Side-chain replacements in an antibody Fv against HesB

The target was the Fe-S cluster assembly protein HesB, or possibly one domain of it: MMQQLKSKIFLRDEAKAWLNRHNGGSEVIRVVPSYAPVGHQCYELYTAYDQTGENLGRVLFDSDGYWIYDGDDLNVIEQEQVAKFIINYVEVL

The starting design was an antibody Fv: VH: QVQLVQSGAEVKKPGSSVKVSCKASGYTDTSKAVNWVRQAPGQGLEWMGWIYPALGATYYNPKFKGRVTITADKSTSTAYMELSSLRSEDTAVYYCARASHTGTLGYWGQGTTVTVSS VL: DIVMTQSPDSLAVSLGERATINCRSSQSYVYSNVKITVEWYQQKPGQPPKLLIYKTSRRASGVPDRFSGSGSGTDFTLTISSLQAEDVAVYYCFHNLANQYTFGGGTKVEIK

Predicted complex (target, then binder):
């Protein structure tokens, strides 16, 4: 069971996540799978207001599910929300 | 605020390898990538690859076809770039650069001149 | 692969006049409908490059107001509204999205 989780690709396609912001508001963001080194996963983050969206940084995961946030626009609580959304993502079947 | 100090100039023969170091001082955010960029004499800038020291994740410009290896030692705040099977066209100044903002090259090392000649 | 093409290769501009440097990407987006943005770097002889503009139009810390970036789609512009002597340099556009990092060929700016 643990090995099955370690090999899971969290998102195969773009998804939208709810993000509670530090200023009290909520925001929908786009979570976009991108190319990553072998054994890693990378997700680019964008605002959902317009078609181009502003980049909010990226989250990288290793094969064990440890992650980092490379960005300037999310605080730690917001980063954790995004990481949890990605890890717990369930495809609708 | 962040200073990047690179190792000294090197003269190499074709077919050999070179390993350039880049030591960061000051505050270092290991969740940001360290990049390597080179510039041949009189030529433009060429991106070689990056590493995220926190995860050891690396990505390389395919142009180098596996001749580049980038590593990092978090305990010493030092990144390394090794270029193998050197050719005369690898003669260049090699820079390390660290992001100041996501995906940017805001902090640069002083450059390391590598000369490849017979 | 995204190719960044700069024009012109060199540019001579009188002091106080406007300098305009163009950069064109081979694609308007990377994947998943993510639009390309660019950065601009200035490099003076014997020095490492210096970040001027990121996210197409945002000035980096300490960059004078005379530098501005604009563009969308495949076409991007760096403008120096009133060229100063210290602005003589080579300018590079740069793309850093989708783990594909690419410099343009550079544009040398000189005083006419």
């Amino acid at each position: 069971m643990m090995q099955q989780l370690k090999s899971k690709i969290f998102l195969r396609d773009e998804a939208k996540a709810w993000l509670n912001r530090h200023n009290g508001g909520s925001e929908v963001i786009r979570v976009v799978p991108s190319y990553a080194p072998v054994g890693h996963q990378c997700y680019e983050l964008y605002t959902a207001y317009d078609q181009t969206g502003e980049n909010l940084g990226r989250v990288l995961f290793d094969s064990d599910g440890y992650w980092i946030y490379d960005g300037d626009d999310l605080n730690v609580i917001e980063q954790e929300q995004v990481a949890k959304f990605i890890i717990n993502y369930v495809e609708v079947l | 605020q962040v200073q990047l100090v690179q190792s000294g100039a090197e003269v190499k023969k074709p077919g050999s390898s070179v390993k350039v170091s880049c030591k960061a001082s000051g505050y270092t955010d290991t969740s940001k990538a360290v990049n390597w960029v080179r510039q041949a004499p009189g030529q433009g800038l060429e991106w070689m690859g990056w590493i995220y020291p926190a995860l050891g994740a690396t990505y390389y410009n395919p142009k180098f076809k596996g001749r580049v290896t980038i590593t990092a030692d978090k305990s010493t705040s030092t990144a390394y770039m090794e270029l193998s099977s050197l050719r005369s066209e690898d003669t260049a100044v090699y820079y390390c650069a660290r992001a100041s903002h996501t995906g940017t090259l805001g902090y640069w090392g002083q450059g390391t001149t590598v000369t490849v000649s017979s | 692969d995204i190719v960044m093409t700069q024009s012109p290769d060199s540019l001579a501009v009188s002091l106080g006049e406007r300098a305009t440097i163009n950069c064109r990407s081979s694609q308007s987006y990377v994947y998943s409908n993510v639009k390309i943005t660019v950065e601009w770097y200035q490099q003076k002889p014997g020095q490492p490059p210096k970040l001027l503009i990121y996210k197409t139009s945002r000035r980096a810390s300490g960059v004078p107001d005379r530098f501005s970036g604009s563009g969308s789609g495949t076409d991007f512009t760096l403008t120096i509204s009133s060229l100063q002597a210290e602005d003589v340099a080579v300018y590079y556009c740069f793309h850093n999205l989708a783990n594909q990092y690419t410099f343009g060929g550079g544009t040398k700016v000189e005083i006419k």

Numbering is sequential along each chain; binder residues carry VH or VL, and all others are the target's. The site combined strand residues, including R58, L60, I68 and D70, with loops bearing Y35, H40 and the acidic E54, D72 and D73. Every structure and outcome here came from computation, and no affinity was measured.

Round 1 paired VH Y52R with VL Y31K and came out far behind the start in the prediction. VH Y52, in CDR-H2, had hydrogen-bonded to R58 and D70 and rested against L60 and I68, while VL Y31, in CDR-L1, lay against S34 and Y35. The variant could not be placed reliably, so its contacts were unknown. Trading both rings for flexible cations plausibly sacrificed packing.

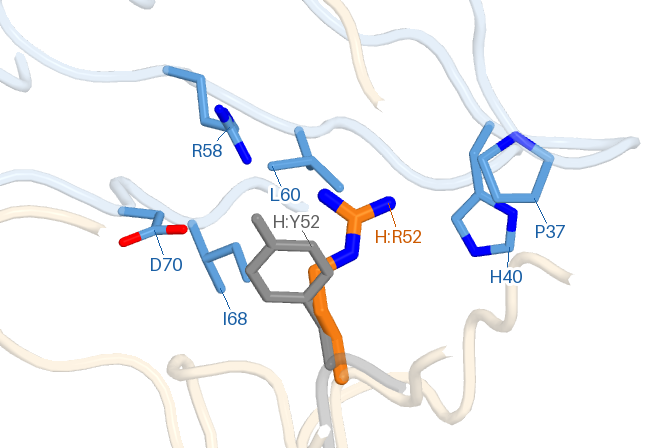
VH Y52R laid onto the earlier pose near R58, L60, I68 and D70, with the old side chain gray, the new orange and target residues blue. In every panel, a dashed line is a polar contact in that particular model; the description keeps to bonds found in a majority of the models.

Round 2 made VL N99Q in CDR-L3, which outperformed the start in silico and became the running best. The longer amide kept the hydrogen bond to the Y35 backbone, while VL Y101 lost its bond to R58. These contacts did not explain the gain.

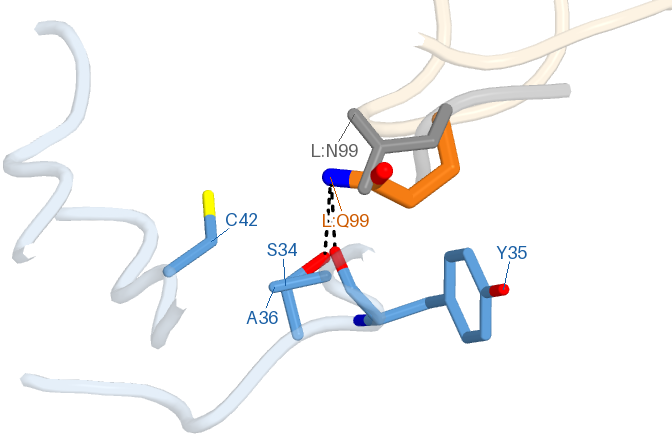
VL N99Q beside S34 and Y35.

Round 3 combined VH G103L with VL A98L for a predicted gain, and both were carried forward. In CDR-H3, glycine had made no lasting contact, whereas leucine lay against G57, R58 and D70. In CDR-L3, alanine had only grazed S34 and E44; leucine reached V32 and E44 and bonded to E44 through its backbone. Both probably filled spare room, since even charged residues offer carbon stems to pack against, but their shares could not be separated.

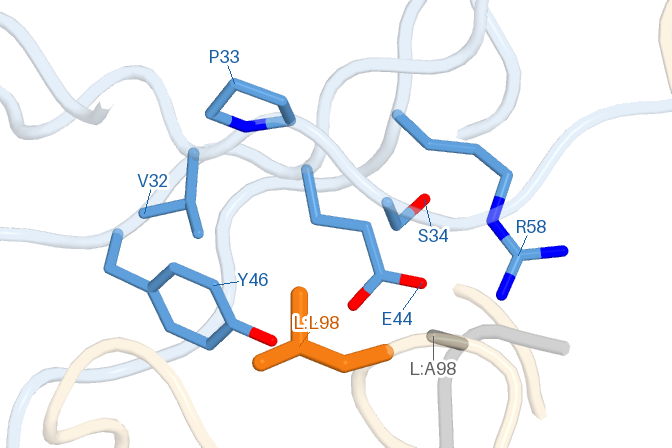
VL A98L among V32, S34, E44 and Y46.

In round 4, VL N33E and VL Q99Y weakened the modelled interaction. At VL 33, a backbone hydrogen bond to R30 gave way to a salt bridge, but the new carboxylate also approached the like-charged E14. Tyrosine at VL 99 kept the packing on Y35 and lost the bond that glutamine now made to S34. Either cost could have mattered.

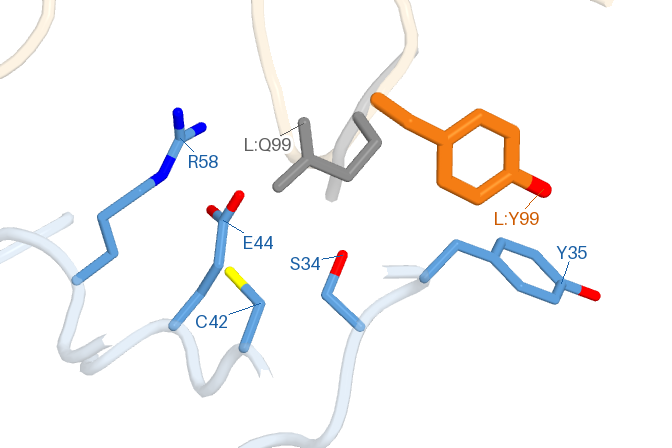
VL Q99Y near S34 and Y35.

With VH S31I and VH L103I, round 5 brought a large predicted loss. Isoleucine at VH 31, in CDR-H1, touched I68 just as serine had. At VH 103 it retained R58 but no longer reached G57 or D70. Branching nearer the backbone may have fitted this spot poorly, though the other replacement could share the blame.

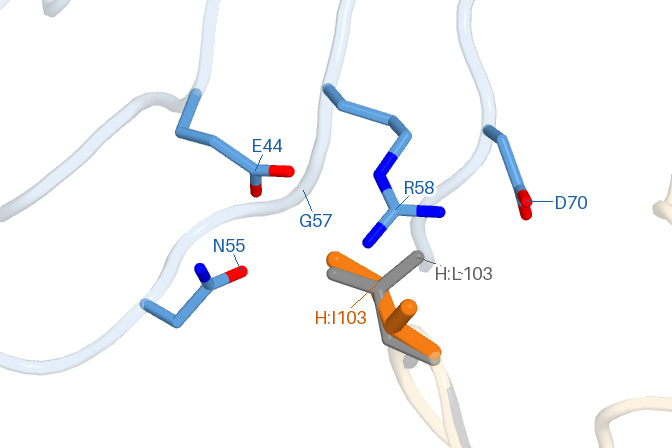
VH L103I near G57, R58 and D70.

Round 6 tried VH L103G with VL N33G and underperformed the running best in silico. Glycine at VL 33 preserved the backbone bond to R30. Glycine at VH 103 merely brushed R58, and VH Y52 lost its hold on that residue too. This again suggested that leucine filled useful space, without isolating its effect.

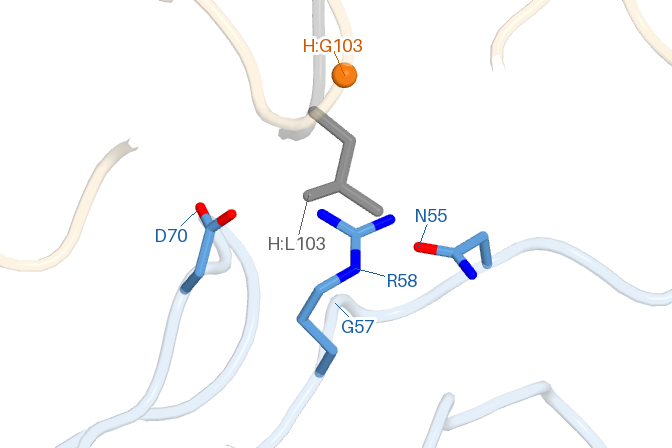
VH L103G near G57, R58 and D70.

VH S31L and VH T102D, in round 7, made the modelled interaction much weaker. Leucine still met only I68. The threonine, in CDR-H3, had packed against G71 and hydrogen-bonded to D72 and D73. Aspartate kept a backbone bond to D72 but set its negative charge beside both acids, making repulsion a likely contributor.

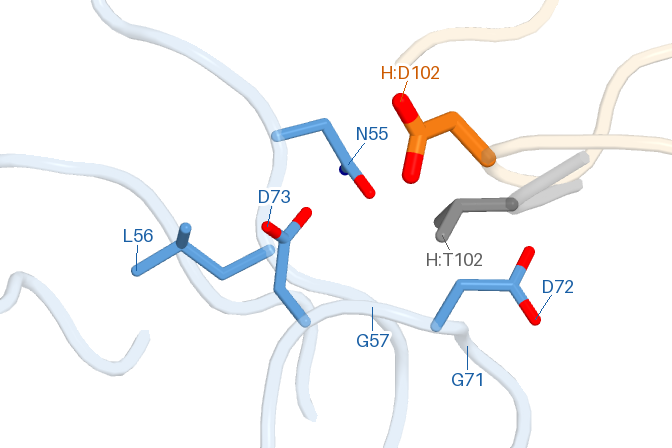
VH T102D beside G71, D72 and D73.

Round 8 joined VH T102R to VL Y31W and fell far behind in the prediction. Arginine formed salt bridges with E54 and D73, and tryptophan reached V32 where tyrosine had by then no stable contact. However, threonine's side-chain bonds went, as did the contact of VH L103 with G57 and the bonds from VL N33 to R30 and VL K55 to N55. The added bulk may have displaced neighbours, outweighing the complementary charge.

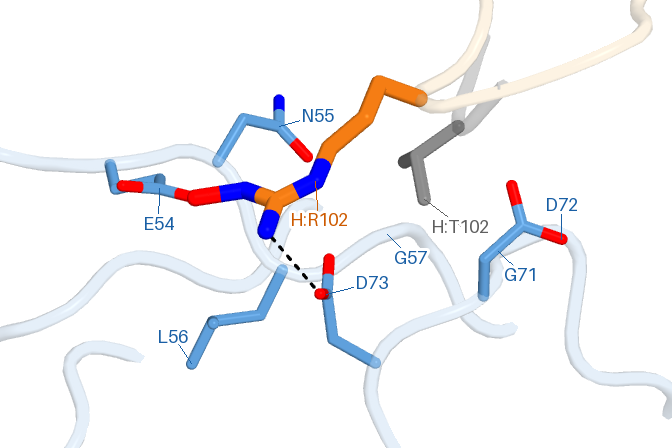
VH T102R near E54, D72 and D73.

Round 9 tested VL K35Q alone and left the prediction essentially unchanged, so it was not kept. The CDR-L1 lysine had skimmed Q51 and T52, and glutamine settled against T52. Positive charge seemed dispensable here.

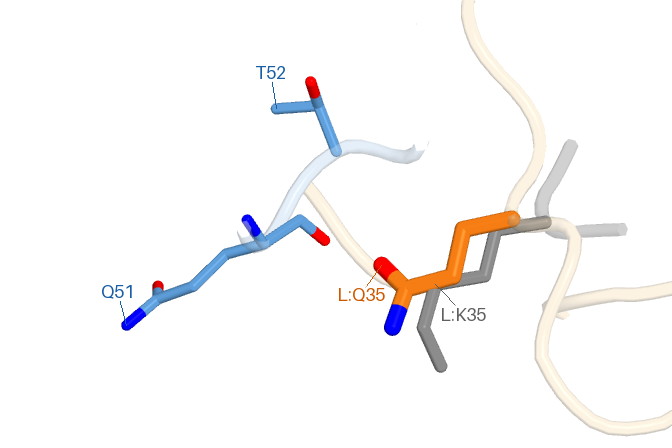
VL K35Q beside Q51 and T52.

VH A33V, in round 10, produced a large predicted loss. Both side chains at this CDR-H1 position only grazed D70, but VH L103 lost contact with G57. The contacts hardly accounted for so large a drop; valine may have crowded the neighbouring loops.

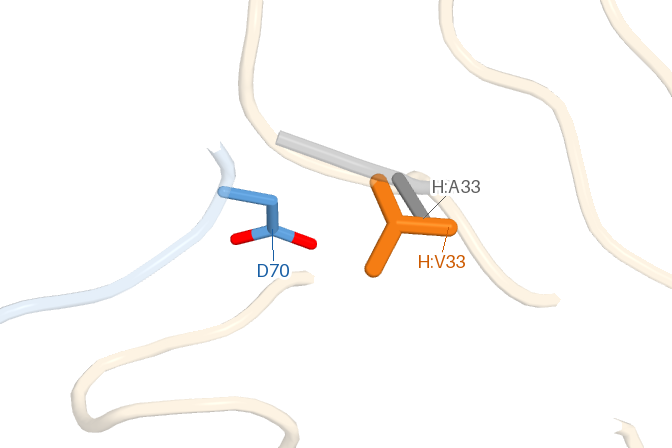
VH A33V near D70.

Round 11 introduced VH L55I and VH Y59R in CDR-H2, came out ahead in the prediction and became the running best. Isoleucine kept leucine's packing on H40, L60 and I68, exchanged D62 for Y66, and added a backbone hydrogen bond to H40. An aromatic neighbour plausibly suited it better than an acidic one. Arginine lay against Y35, as tyrosine had. The clearer change was at VH 55, although that replacement was not tested alone.

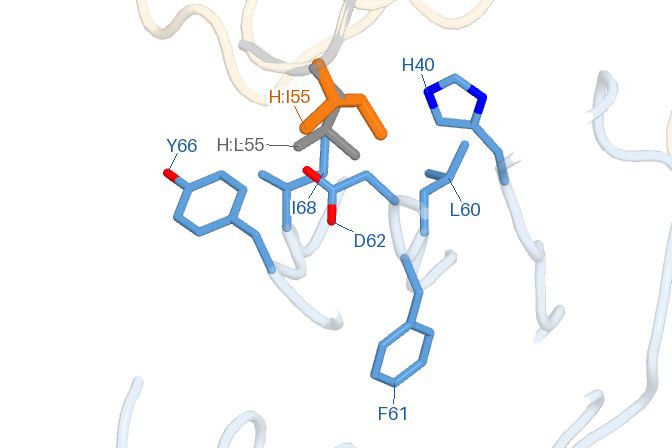
VH L55I among H40, L60, D62, Y66 and I68.

In round 12, VH R59N with VL K35E ran about level in silico, and neither was retained. Asparagine still touched Y35, while glutamate packed against T52, which lysine had only brushed. Both positions appeared tolerant of changes in charge.

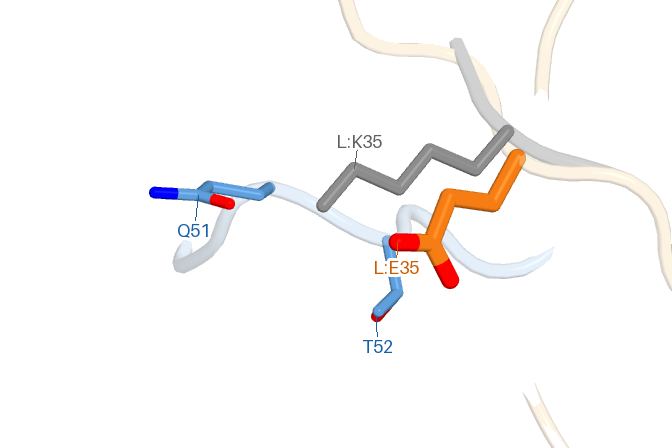
VL K35E beside Q51 and T52.

Round 13 coupled VH V34I with VL K35E, and the modelled interaction weakened sharply. Glutamate again met T52, and neither residue at VH 34, in CDR-H1, had a lasting target contact. Yet VH Y52 lost its packing on R58, and VH T102 lost L56 and its bond to D73. Since VL K35E had been tolerated in round 12, suspicion fell on the isoleucine, perhaps acting through the Fv's internal packing.

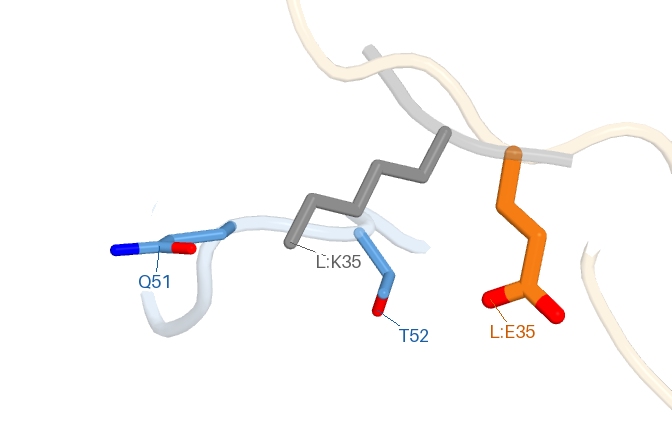
VL K35E near Q51 and T52, in the variant carrying VH V34I.

For round 14, VL L97H and VL L98T together gave a predicted loss. Both CDR-L3 leucines had rested on Y46, and VL L98 also on E44. Histidine made no persistent contact and threonine just grazed S34. VL Y31 picked up Y46, but this apparently did not make up for the missing hydrophobic cover.

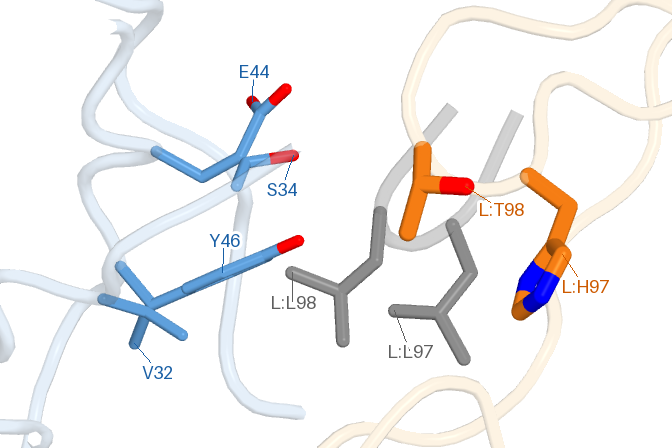
VL L97H and VL L98T near S34, E44 and Y46.

Round 15 isolated VH R59N, which made no appreciable difference to the prediction, and arginine stayed. Both side chains packed against Y35. Arginine's charge thus seemed unnecessary, indirectly supporting VH L55I as the source of the round 11 gain.

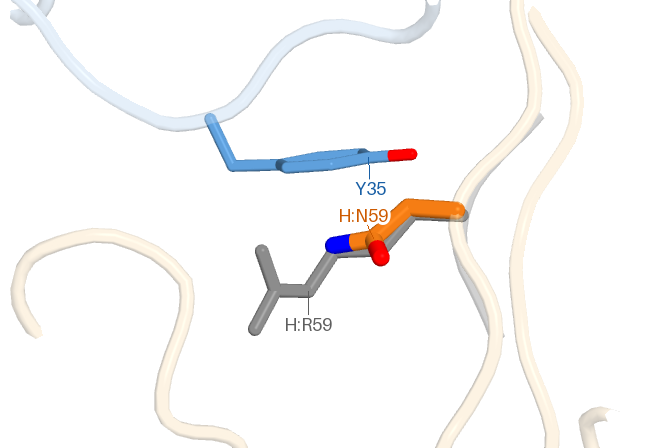
VH R59N beside Y35.

Round 16 made VH A57L and VL V34S, and the pair underperformed in silico. Leucine in CDR-H2 touched P37 and H40 just as alanine had, while nearby VH I55 lost both its bond and its packing with H40. Serine in CDR-L1 gave up valine's contact with Y46. Crowding at the first position or lost packing at the second could explain the decline.

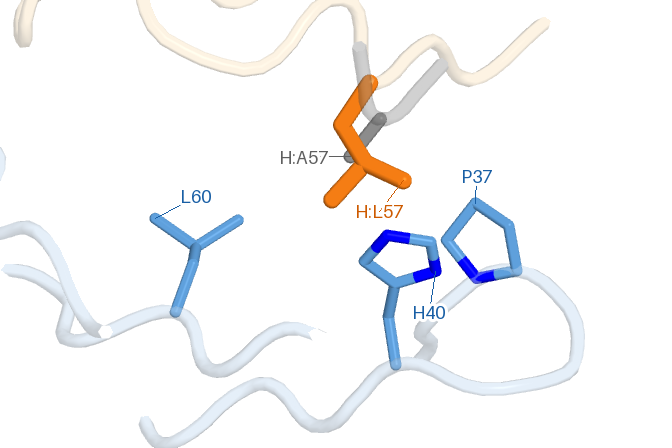
VH A57L near P37, H40 and L60.

The best design overall was that of round 11, far ahead of the start in the prediction and with a confidently modelled interface. It carried VH L55I, VH Y59R, VH G103L, VL A98L and VL N99Q: VH: QVQLVQSGAEVKKPGSSVKVSCKASGYTDTSKAVNWVRQAPGQGLEWMGWIYPAIGATRYNPKFKGRVTITADKSTSTAYMELSSLRSEDTAVYYCARASHTLTLGYWGQGTTVTVSS VL: DIVMTQSPDSLAVSLGERATINCRSSQSYVYSNVKITVEWYQQKPGQPPKLLIYKTSRRASGVPDRFSGSGSGTDFTLTISSLQAEDVAVYYCFHNLLQQYTFGGGTKVEIK

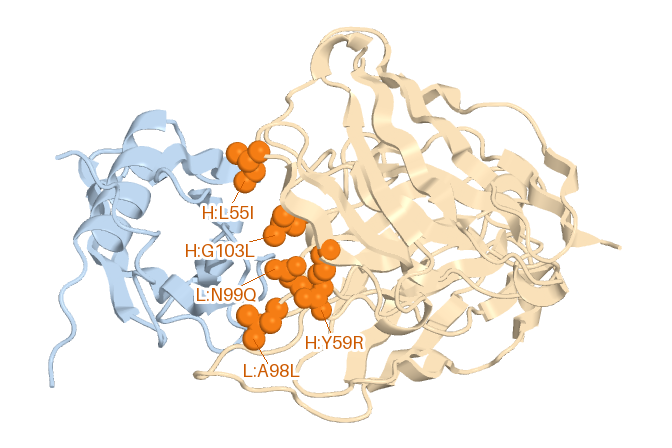
The final complex, with the target pale blue, the binder pale orange and side chains that differ from the start as orange spheres.

The predictions favored fitted hydrophobic packing across the target's strands: isoleucine at VH 55 against H40, L60, Y66 and I68, leucine at VH 103 over G57, R58 and D70, and VL V34, VL L97 and VL L98 around Y46. They also favored neutral hydrogen-bonding side chains, with tyrosine at VH 52 for R58 and D70, threonine at VH 102 for D72 and D73, and glutamine at VL 99 for S34 and Y35. Much of this evidence came from paired replacements. Salt bridges from VH K32, VL K55 and VL R58 to the target's acids were present, but their value went untested. VH 59 and VL 35 accepted several polar side chains.

The predictions argued against enlarging VH A33 and, less directly, VH S31, VH V34 and VH A57. Designs with either charge at VH 102, or an acid at VL 33 near E14, also fell behind. Extra salt bridges were no guarantee of a predicted gain, as the one from VH K32 to D72 returned in several losing variants.